The target is a bacterial cupin domain-containing protein: MKILAEAAQETPVVTPEGAERRVLSYGPGLMLVEFTFKPGIVAPMHSHPHEQVGYIVSGALELTMDGHGTTRLGAGGSYYVPPGTMHGVTILEPTVLVDAFTPVRDDFLG

The starting binder is a nanobody, numbered sequentially along its chain: QVQLQESGGGLVQPGGSLRLSCAASGFTFSDYQMYWVRQAPEKGLEWVSTINWDGKKKYYKESVKGRFTVSRDNAKNTLYLQMNSLKPEDAAQYYCATYDGGGPFGGPAYRGQGTQVTVSS

Co-folded model of the target and the binder:
Amino acid sequence: MKILAEAAQETPVVTPEGAERRVLSYGPGLMLVEFTFKPGIVAPMHSHPHEQVGYIVSGALELTMDGHGTTRLGAGGSYYVPPGTMHGVTILEPTVLVDAFTPVRDDFLG
Amino acid sequence: QVQLQESGGGLVQPGGSLRLSCAASGFTFSDYQMYWVRQAPEKGLEWVSTINWDGKKKYYKESVKGRFTVSRDNAKNTLYLQMNSLKPEDAAQYYCATYDGGGPFGGPAYRGQGTQVTVSS
């Protein structure tokens, strides 16, 4: 687990899509992650068993989610992704967001 | 080790059809969401379609919706893309892909060598 974290001190993982991922604080059942995106990055429709809430620190994106259509969100926007729900994102502007996951995303710690 | 092998590309005229295949090995195919992505010369990778592990949910980039159909045969470890009404903007190298973990932005991404689709009048 990691009780305290500062994003500026974390070495990002650059994903194949070109996003920067920084695992921040986490415990046995909850994880906070920061993502930084250039415009035009796309998360294709996908799902995972983890519950997810997110908050957009800056920028803008379009979120598409099964049962809820496509919504544009800017800074201050928040979203909840239920477990197993197909969702996808298109990044419209340079964007920073944080996501919380439960349970812990073990695939981000490996 | 994960192996993905695309086939079925070729040269077609506008309005033509192609069916792409992707043979998968080295992992339990039926546990993975599968993706088609494409890349035109000097452009980045572009998402085309997603299919979930049992094939019941299918998603498409807006510009291909209604023309392309993704499918999978989990008994044969094979992913397919039926491409109809092809347009010049569909010309690209096509790849099948998957992710280790929770999908995009998660764990390692895997893709094959690709298959070329060329659309010319």

All structures, and the direction of every change in binding, are computational predictions that no measurement has confirmed.

The first mutant changes binder threonine 50 to aspartate, at a CDR2 position that rests on target Met45 and hydrogen-bonds to its backbone. It ranks worse than the starting design, which remains the template, the best design so far. No reliable pose emerges, but a carboxylate probably suits this close contact with methionine poorly.

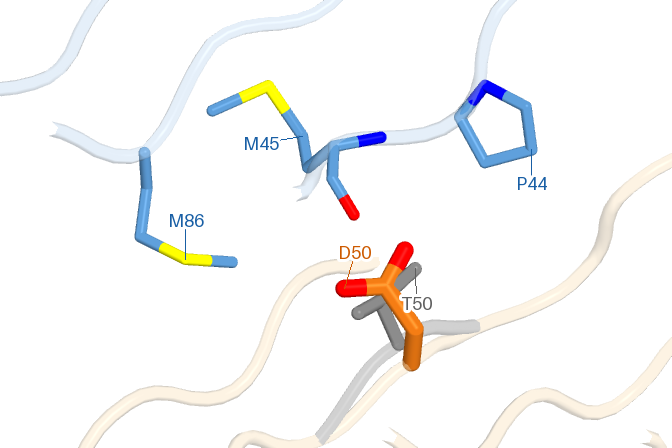
Threonine 50 (gray) to aspartate (orange), overlaid on the template pose, with target Pro44, Met45 and Met86 (blue). Each close-up shows one of several predicted models, with close polar atoms joined by dashes; the text follows the consensus of the predictions, so the two can differ.

The next mutant combines tyrosine 59 to leucine in CDR2 with glycine 101 to leucine and glycine 107 to tyrosine in CDR3. Tyr59 lies against target Met45, Asp66 and Met86 and hydrogen-bonds to Asp66, while both glycines only graze target Asp107. The combination is computed to be unfavorable. Its pose is uncertain, and no single mutation can be blamed.

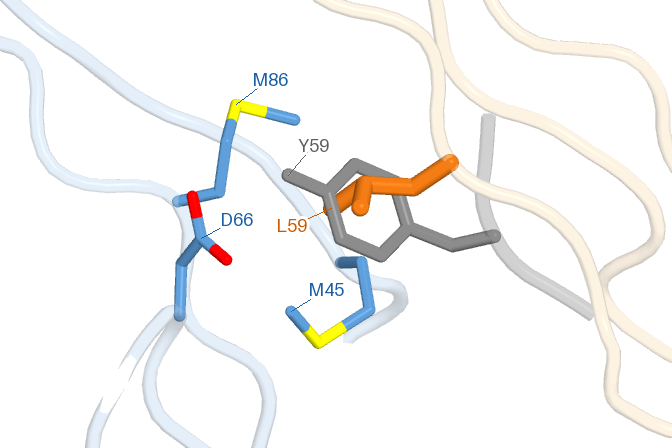
Tyrosine 59 to leucine, with target Met45, Asp66 and Met86.

In CDR3, proline 104 to tyrosine, phenylalanine 105 to tryptophan and alanine 109 to glutamate come together. Pro104 contacts target Pro44 and His46, and Ala109 contacts target Pro16. Phe105 sits among target Thr15, Glu17, Ala19, Phe35, Phe37, Ile41 and Ala43, its backbone hydrogen-bonding to Glu17 and Arg21. The mutant ranks worse and cannot be placed confidently. The larger side chains may crowd the loop.

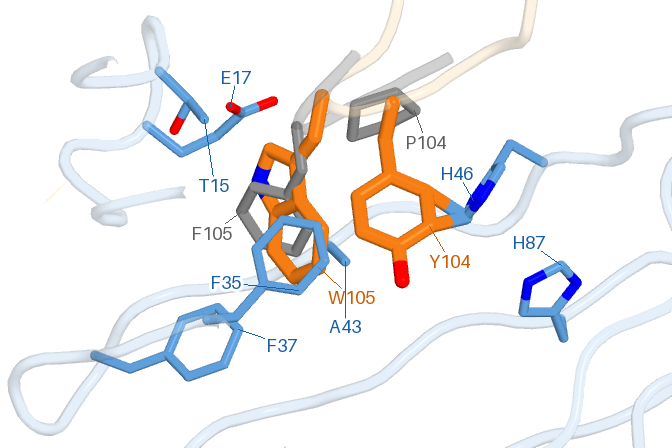
Phenylalanine 105 to tryptophan and proline 104 to tyrosine, with target Phe35, Phe37 and His46.

Tyrosine 59 to isoleucine, alone, replaces the ring facing target Met45, Asp66 and Met86. It is computed to be unfavorable. The pose is unresolved, but an aliphatic side chain cannot keep the hydrogen bond to Asp66, which is a plausible cost.

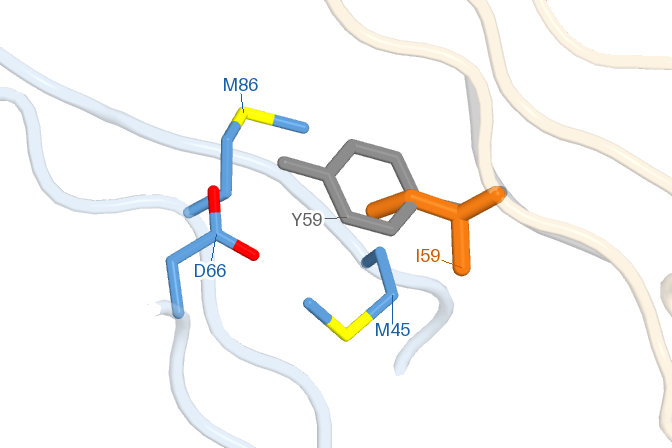
Tyrosine 59 to isoleucine, overlaid on the template pose, with target Met45, Asp66 and Met86.

Tryptophan 53 to tyrosine, at a CDR2 position that just brushes target Ser47, is joined by tyrosine 59 to asparagine and proline 104 to leucine, which face target Asp66 and Pro44, respectively. This mutant ranks worse and has no dependable pose. Asparagine may be too short to replace tyrosine, although its effect is not isolated.

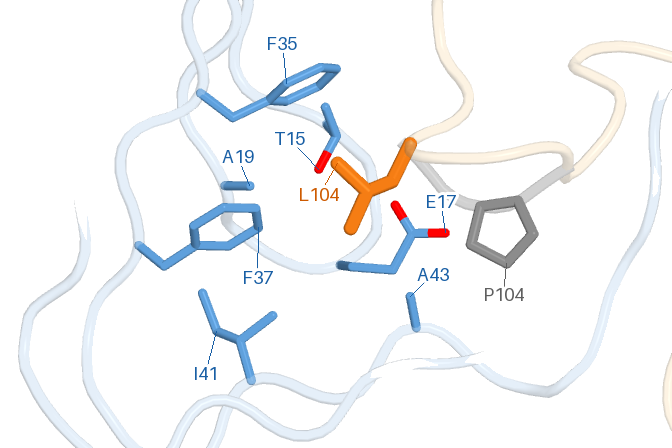
Proline 104 to leucine, with target Glu17, Phe35, Phe37 and Ala43.

Phenylalanine 105 to threonine alters the residue nestled against target Phe35 and Phe37. The mutation is computed to be unfavorable. Its contacts are uncertain, but a small polar side chain would probably leave this hydrophobic pocket underfilled.

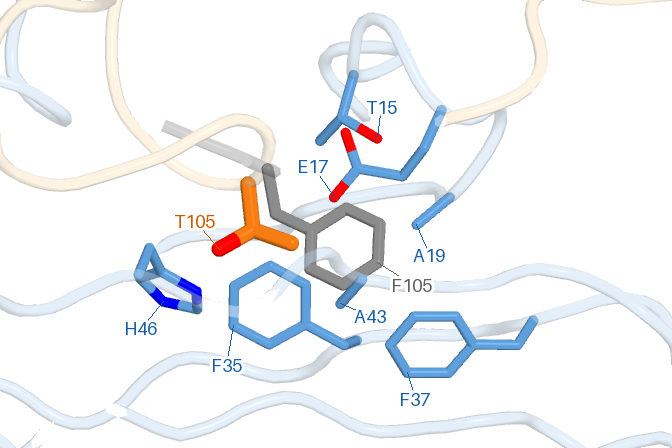
Phenylalanine 105 to threonine, with target Ala19, Phe35, Phe37 and Ala43.

In CDR1, tyrosine 35 to histidine changes a ring lying on target Pro44 and His46. The mutant ranks worse. No trustworthy pose results, though the smaller, more polar imidazole may cover the proline less well.

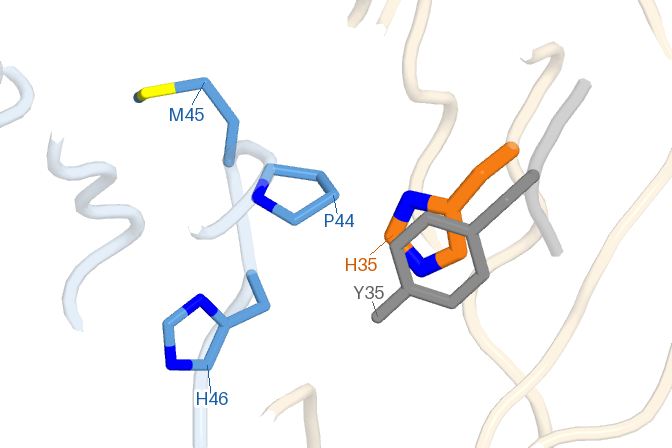
Tyrosine 35 to histidine, with target Pro44, Met45 and His46.

Another mutant carries glutamine 33 to glutamate, glycine 102 to aspartate and phenylalanine 105 to leucine. Gln33 in CDR1 touches target His46 and hydrogen-bonds to Ser47, the Gly102 backbone bonds to target Asp107, and Phe105 fills the hydrophobic pocket. The mutant ranks better and becomes the template. Glu33 keeps the glutamine's contacts and adds target Met86. Asp102 reaches target His50 and gains a backbone hydrogen bond to Arg105, despite lying near the like charge of Asp107. Leu105 retains both backbone bonds and still touches target Glu17, Phe35, Phe37 and Ala43. The added contacts may outweigh the repulsion, but the credit belongs to the set.

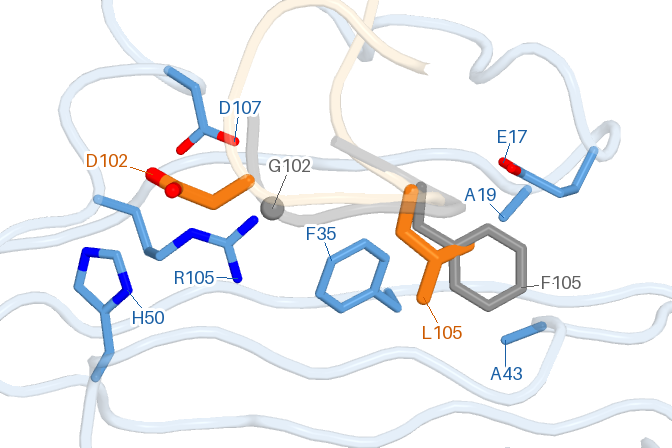
Phenylalanine 105 to leucine and glycine 102 to aspartate, with target Phe35, His50, Arg105 and Asp107.

On this template, tyrosine 35 to valine, lysine 57 to glycine and tyrosine 59 to arginine are combined. Tyr35 covers target Pro44, while Lys57 forms a salt bridge and Tyr59 a hydrogen bond with target Asp66. The result is computed to be strongly unfavorable. With no reliable pose, the loss of both rings and the salt bridge is only a likely explanation.

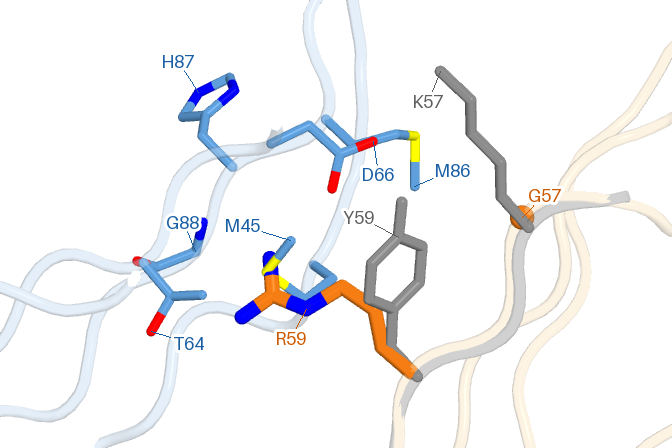
Tyrosine 59 to arginine and lysine 57 to glycine, overlaid on the template pose, with target Met45, Asp66 and Met86.

Next come proline 104 to phenylalanine, leucine 105 to phenylalanine and proline 108 to lysine. Pro104 meets target Pro44 and His46, Leu105 occupies the pocket, and Pro108 has no lasting contact. The mutant ranks worse. Both rings touch the target, whereas Lys108 finds no steady partner. Hydrogen bonds from binder Tyr99 and residue 105 to target Glu17, and from binder Gly106 to target Arg21, disappear, as does the Ala109 contact with target Pro16. The added bulk seems to displace CDR3.

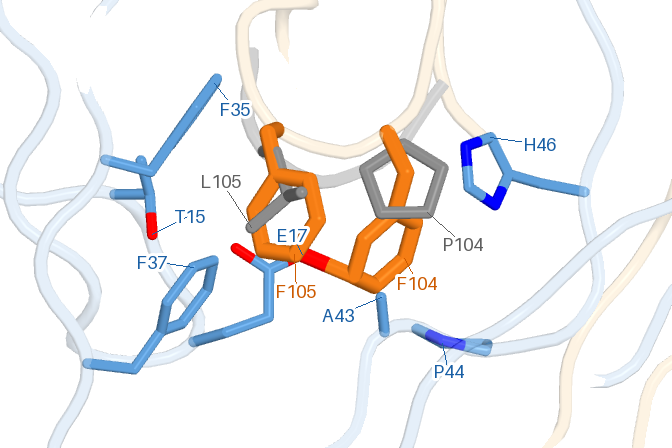
Leucine 105 and proline 104 each to phenylalanine, with target Glu17, Phe35, Phe37, Pro44 and His46.

Tyrosine 35 to serine and proline 104 to asparagine, both beside target Pro44, accompany leucine 105 to tryptophan in the pocket. This mutant ranks far worse, and its placement is doubtful. Lost nonpolar packing and an oversized pocket residue could both contribute.

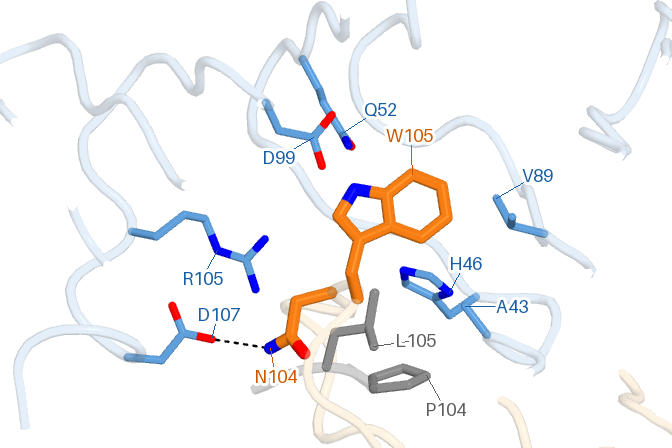
Leucine 105 to tryptophan and proline 104 to asparagine, with target Ala43, His46 and Arg105.

Tyrosine 35 to proline changes only the ring over target Pro44. It is computed to be strongly unfavorable and yields no credible pose. Proline removes both the aromatic surface and a backbone amide hydrogen, so it may also disturb the nanobody's fold.

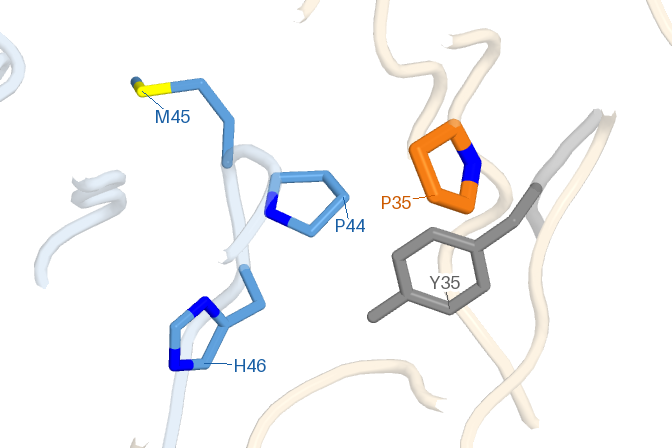
Tyrosine 35 to proline, with target Pro44, Met45 and His46.

Alanine 109 to leucine enlarges the CDR3 side chain touching target Pro16. The mutant ranks far better and is the new template. Leu109 keeps that contact, and binder Tyr99 now packs against target Glu17 as well as hydrogen-bonding to it. Leucine probably covers the nonpolar proline ring more fully and helps seat the loop.

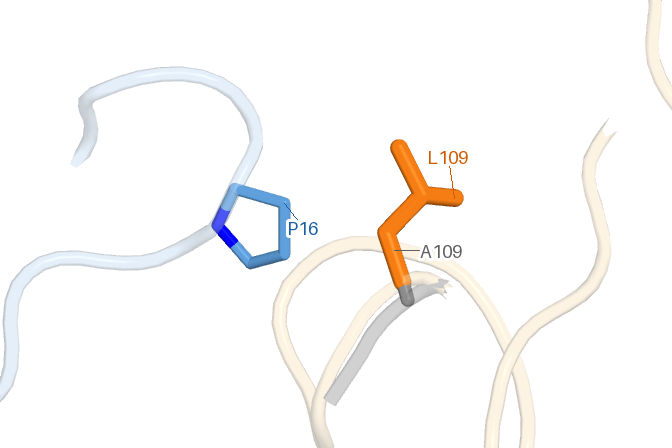
Alanine 109 to leucine, with target Pro16.

Tryptophan 53 to glutamine replaces a residue with no persistent target contact in this template. The mutation is computed to be favorable and is carried forward. Gln53 has no steady partner either, so the contacts do not explain the gain.

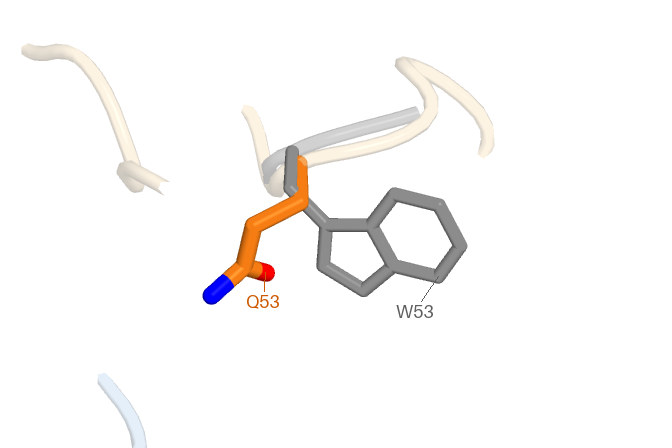
Tryptophan 53 to glutamine, with no target residue near enough to draw.

Leucine 109 to phenylalanine again varies the neighbor of target Pro16. The mutant ranks about the same, and the template keeps leucine. Phe109 still touches Pro16 and binder Asp102 gains packing against target Arg105, but Tyr99 leaves target Pro16 and Gly106 loses its bond to target Arg21. These changes may roughly cancel.

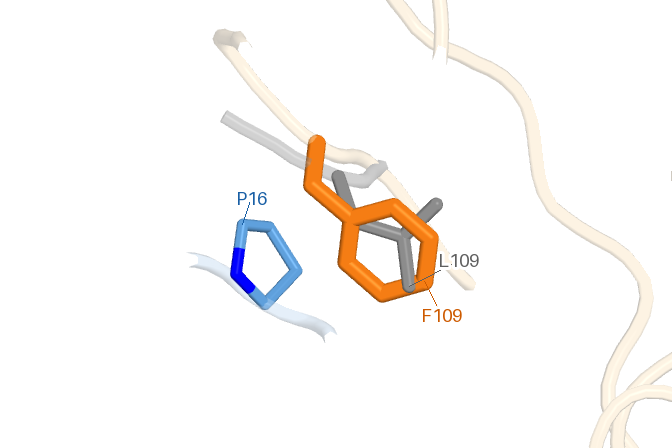
Leucine 109 to phenylalanine, with target Pro16.

Proline 104 to tyrosine, now alone, replaces the residue resting on target Pro44 and His46. It ranks far worse. Tyr104 touches target Ala43 and His46 but not Pro44, and Asp102 gains target Pro49. Meanwhile Tyr99 loses its packing against target Pro16 and Glu17, and Leu105 its backbone bond to Glu17. The compact, rigid proline probably holds CDR3 in a shape its neighbors need.

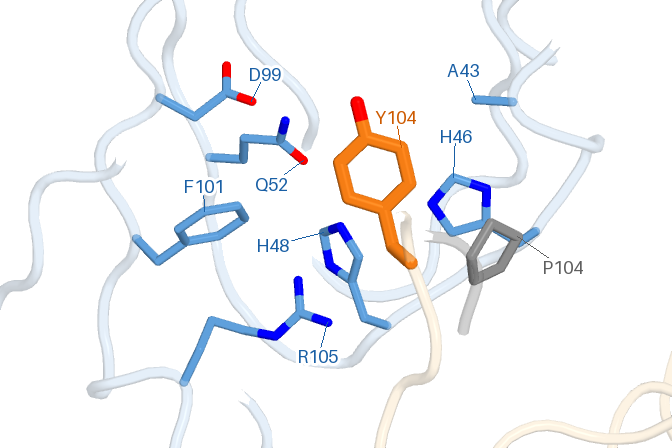
Proline 104 to tyrosine, with target Ala43, His46 and His48.

Glycine 101 to tyrosine, aspartate 102 to histidine and proline 104 to threonine are made together. Gly101 skims target Asp107, Asp102 engages target His50, Arg105 and Asp107, and Pro104 meets target Pro44 and His46. The set is computed to be strongly unfavorable. Tyr101 makes no stable contact, and His102 loses target His50 and the backbone bond to Asp107. Thr104 keeps the proline's partners and adds a hydrogen bond to His46, which apparently cannot offset the other changes.

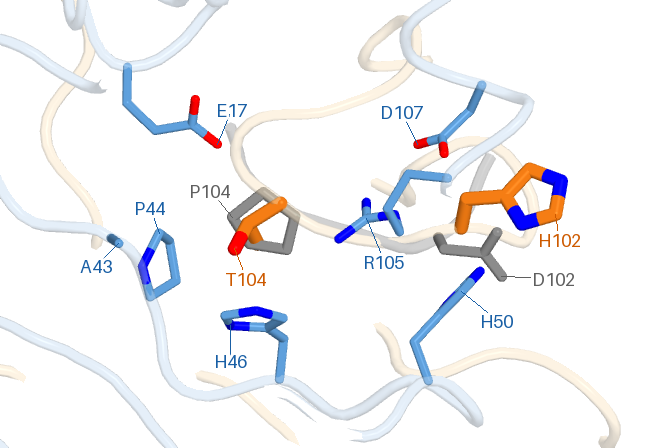
Aspartate 102 to histidine and proline 104 to threonine, with target Pro44, His46, His50 and Asp107.

Glutamine 53 to tryptophan, aspartate 102 to glycine and leucine 105 to phenylalanine restore three starting residues. Gln53 has no steady partner, Asp102 touches target His50, and Leu105 sits in the pocket. The mutant ranks far worse, with no well-defined pose. This supports the replaced residues as a group, without separating positions 102 and 105.

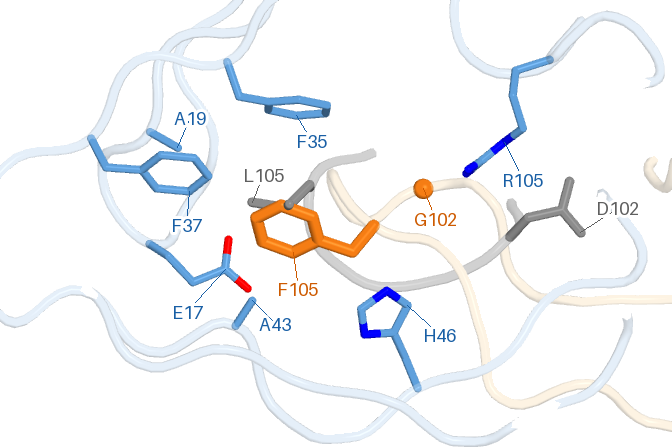
Leucine 105 to phenylalanine and aspartate 102 to glycine, with target Phe35, Phe37 and Arg105.

Lysine 57 to asparagine, proline 104 to tyrosine and leucine 105 to threonine alter the partners of target Asp66, Pro44 and the pocket, respectively. The combination is computed to be strongly unfavorable. The salt bridge vanishes, and Thr105 leaves the pocket for target Phe108. Tyr104 hydrogen-bonds to target Glu17, yet Asp102 loses its backbone bonds to target Arg105 and Asp107, suggesting a rearranged CDR3.

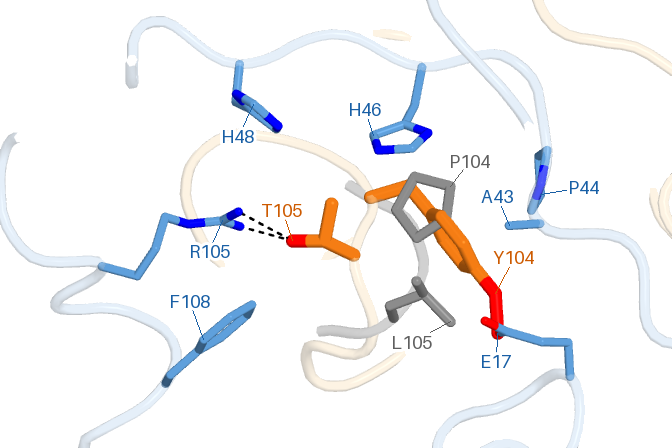
Leucine 105 to threonine and proline 104 to tyrosine, with target Glu17, Pro44, His46 and Phe108.

The best design overall carries glutamine 33 to glutamate, tryptophan 53 to glutamine, glycine 102 to aspartate, phenylalanine 105 to leucine and alanine 109 to leucine. It ranks far better than the start, and its interface is predicted with confidence. Its sequence is: QVQLQESGGGLVQPGGSLRLSCAASGFTFSDYEMYWVRQAPEKGLEWVSTINQDGKKKYYKESVKGRFTVSRDNAKNTLYLQMNSLKPEDAAQYYCATYDGDGPLGGPLYRGQGTQVTVSS

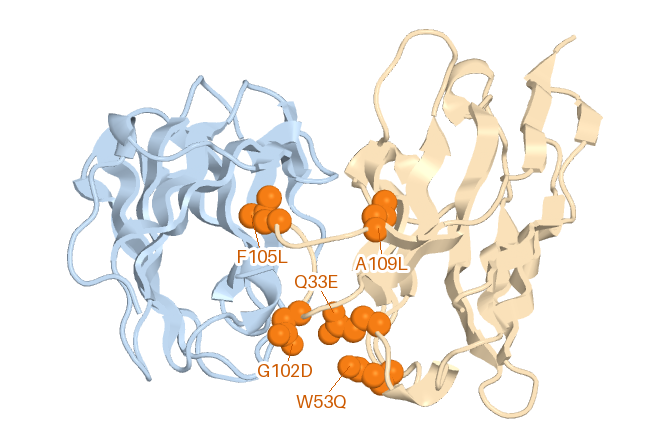
The final complex, with the target pale blue, the binder pale orange and the mutated side chains as orange spheres.

Against this target, the predictions favor a binder with a sizable hydrophobic residue, leucine or phenylalanine, at position 109 over target Pro16. They favor a nonpolar residue at 105 against target Phe35 and Phe37, best seen as leucine alongside Glu33 and Asp102, which engage target Ser47 and His50, respectively. They also favor keeping binder Tyr35, Trp47, Thr50 and Pro104 along target Pro44 to His46, although Trp47 is untested, and Lys57 and Tyr59 on target Asp66. Glutamine is preferred to tryptophan at 53, for no evident reason. The predictions argue against replacing Pro104, removing the tyrosines at 35 or 59, placing aspartate at 50 or threonine at 105, and adding bulk that pulls CDR3 away from target Glu17.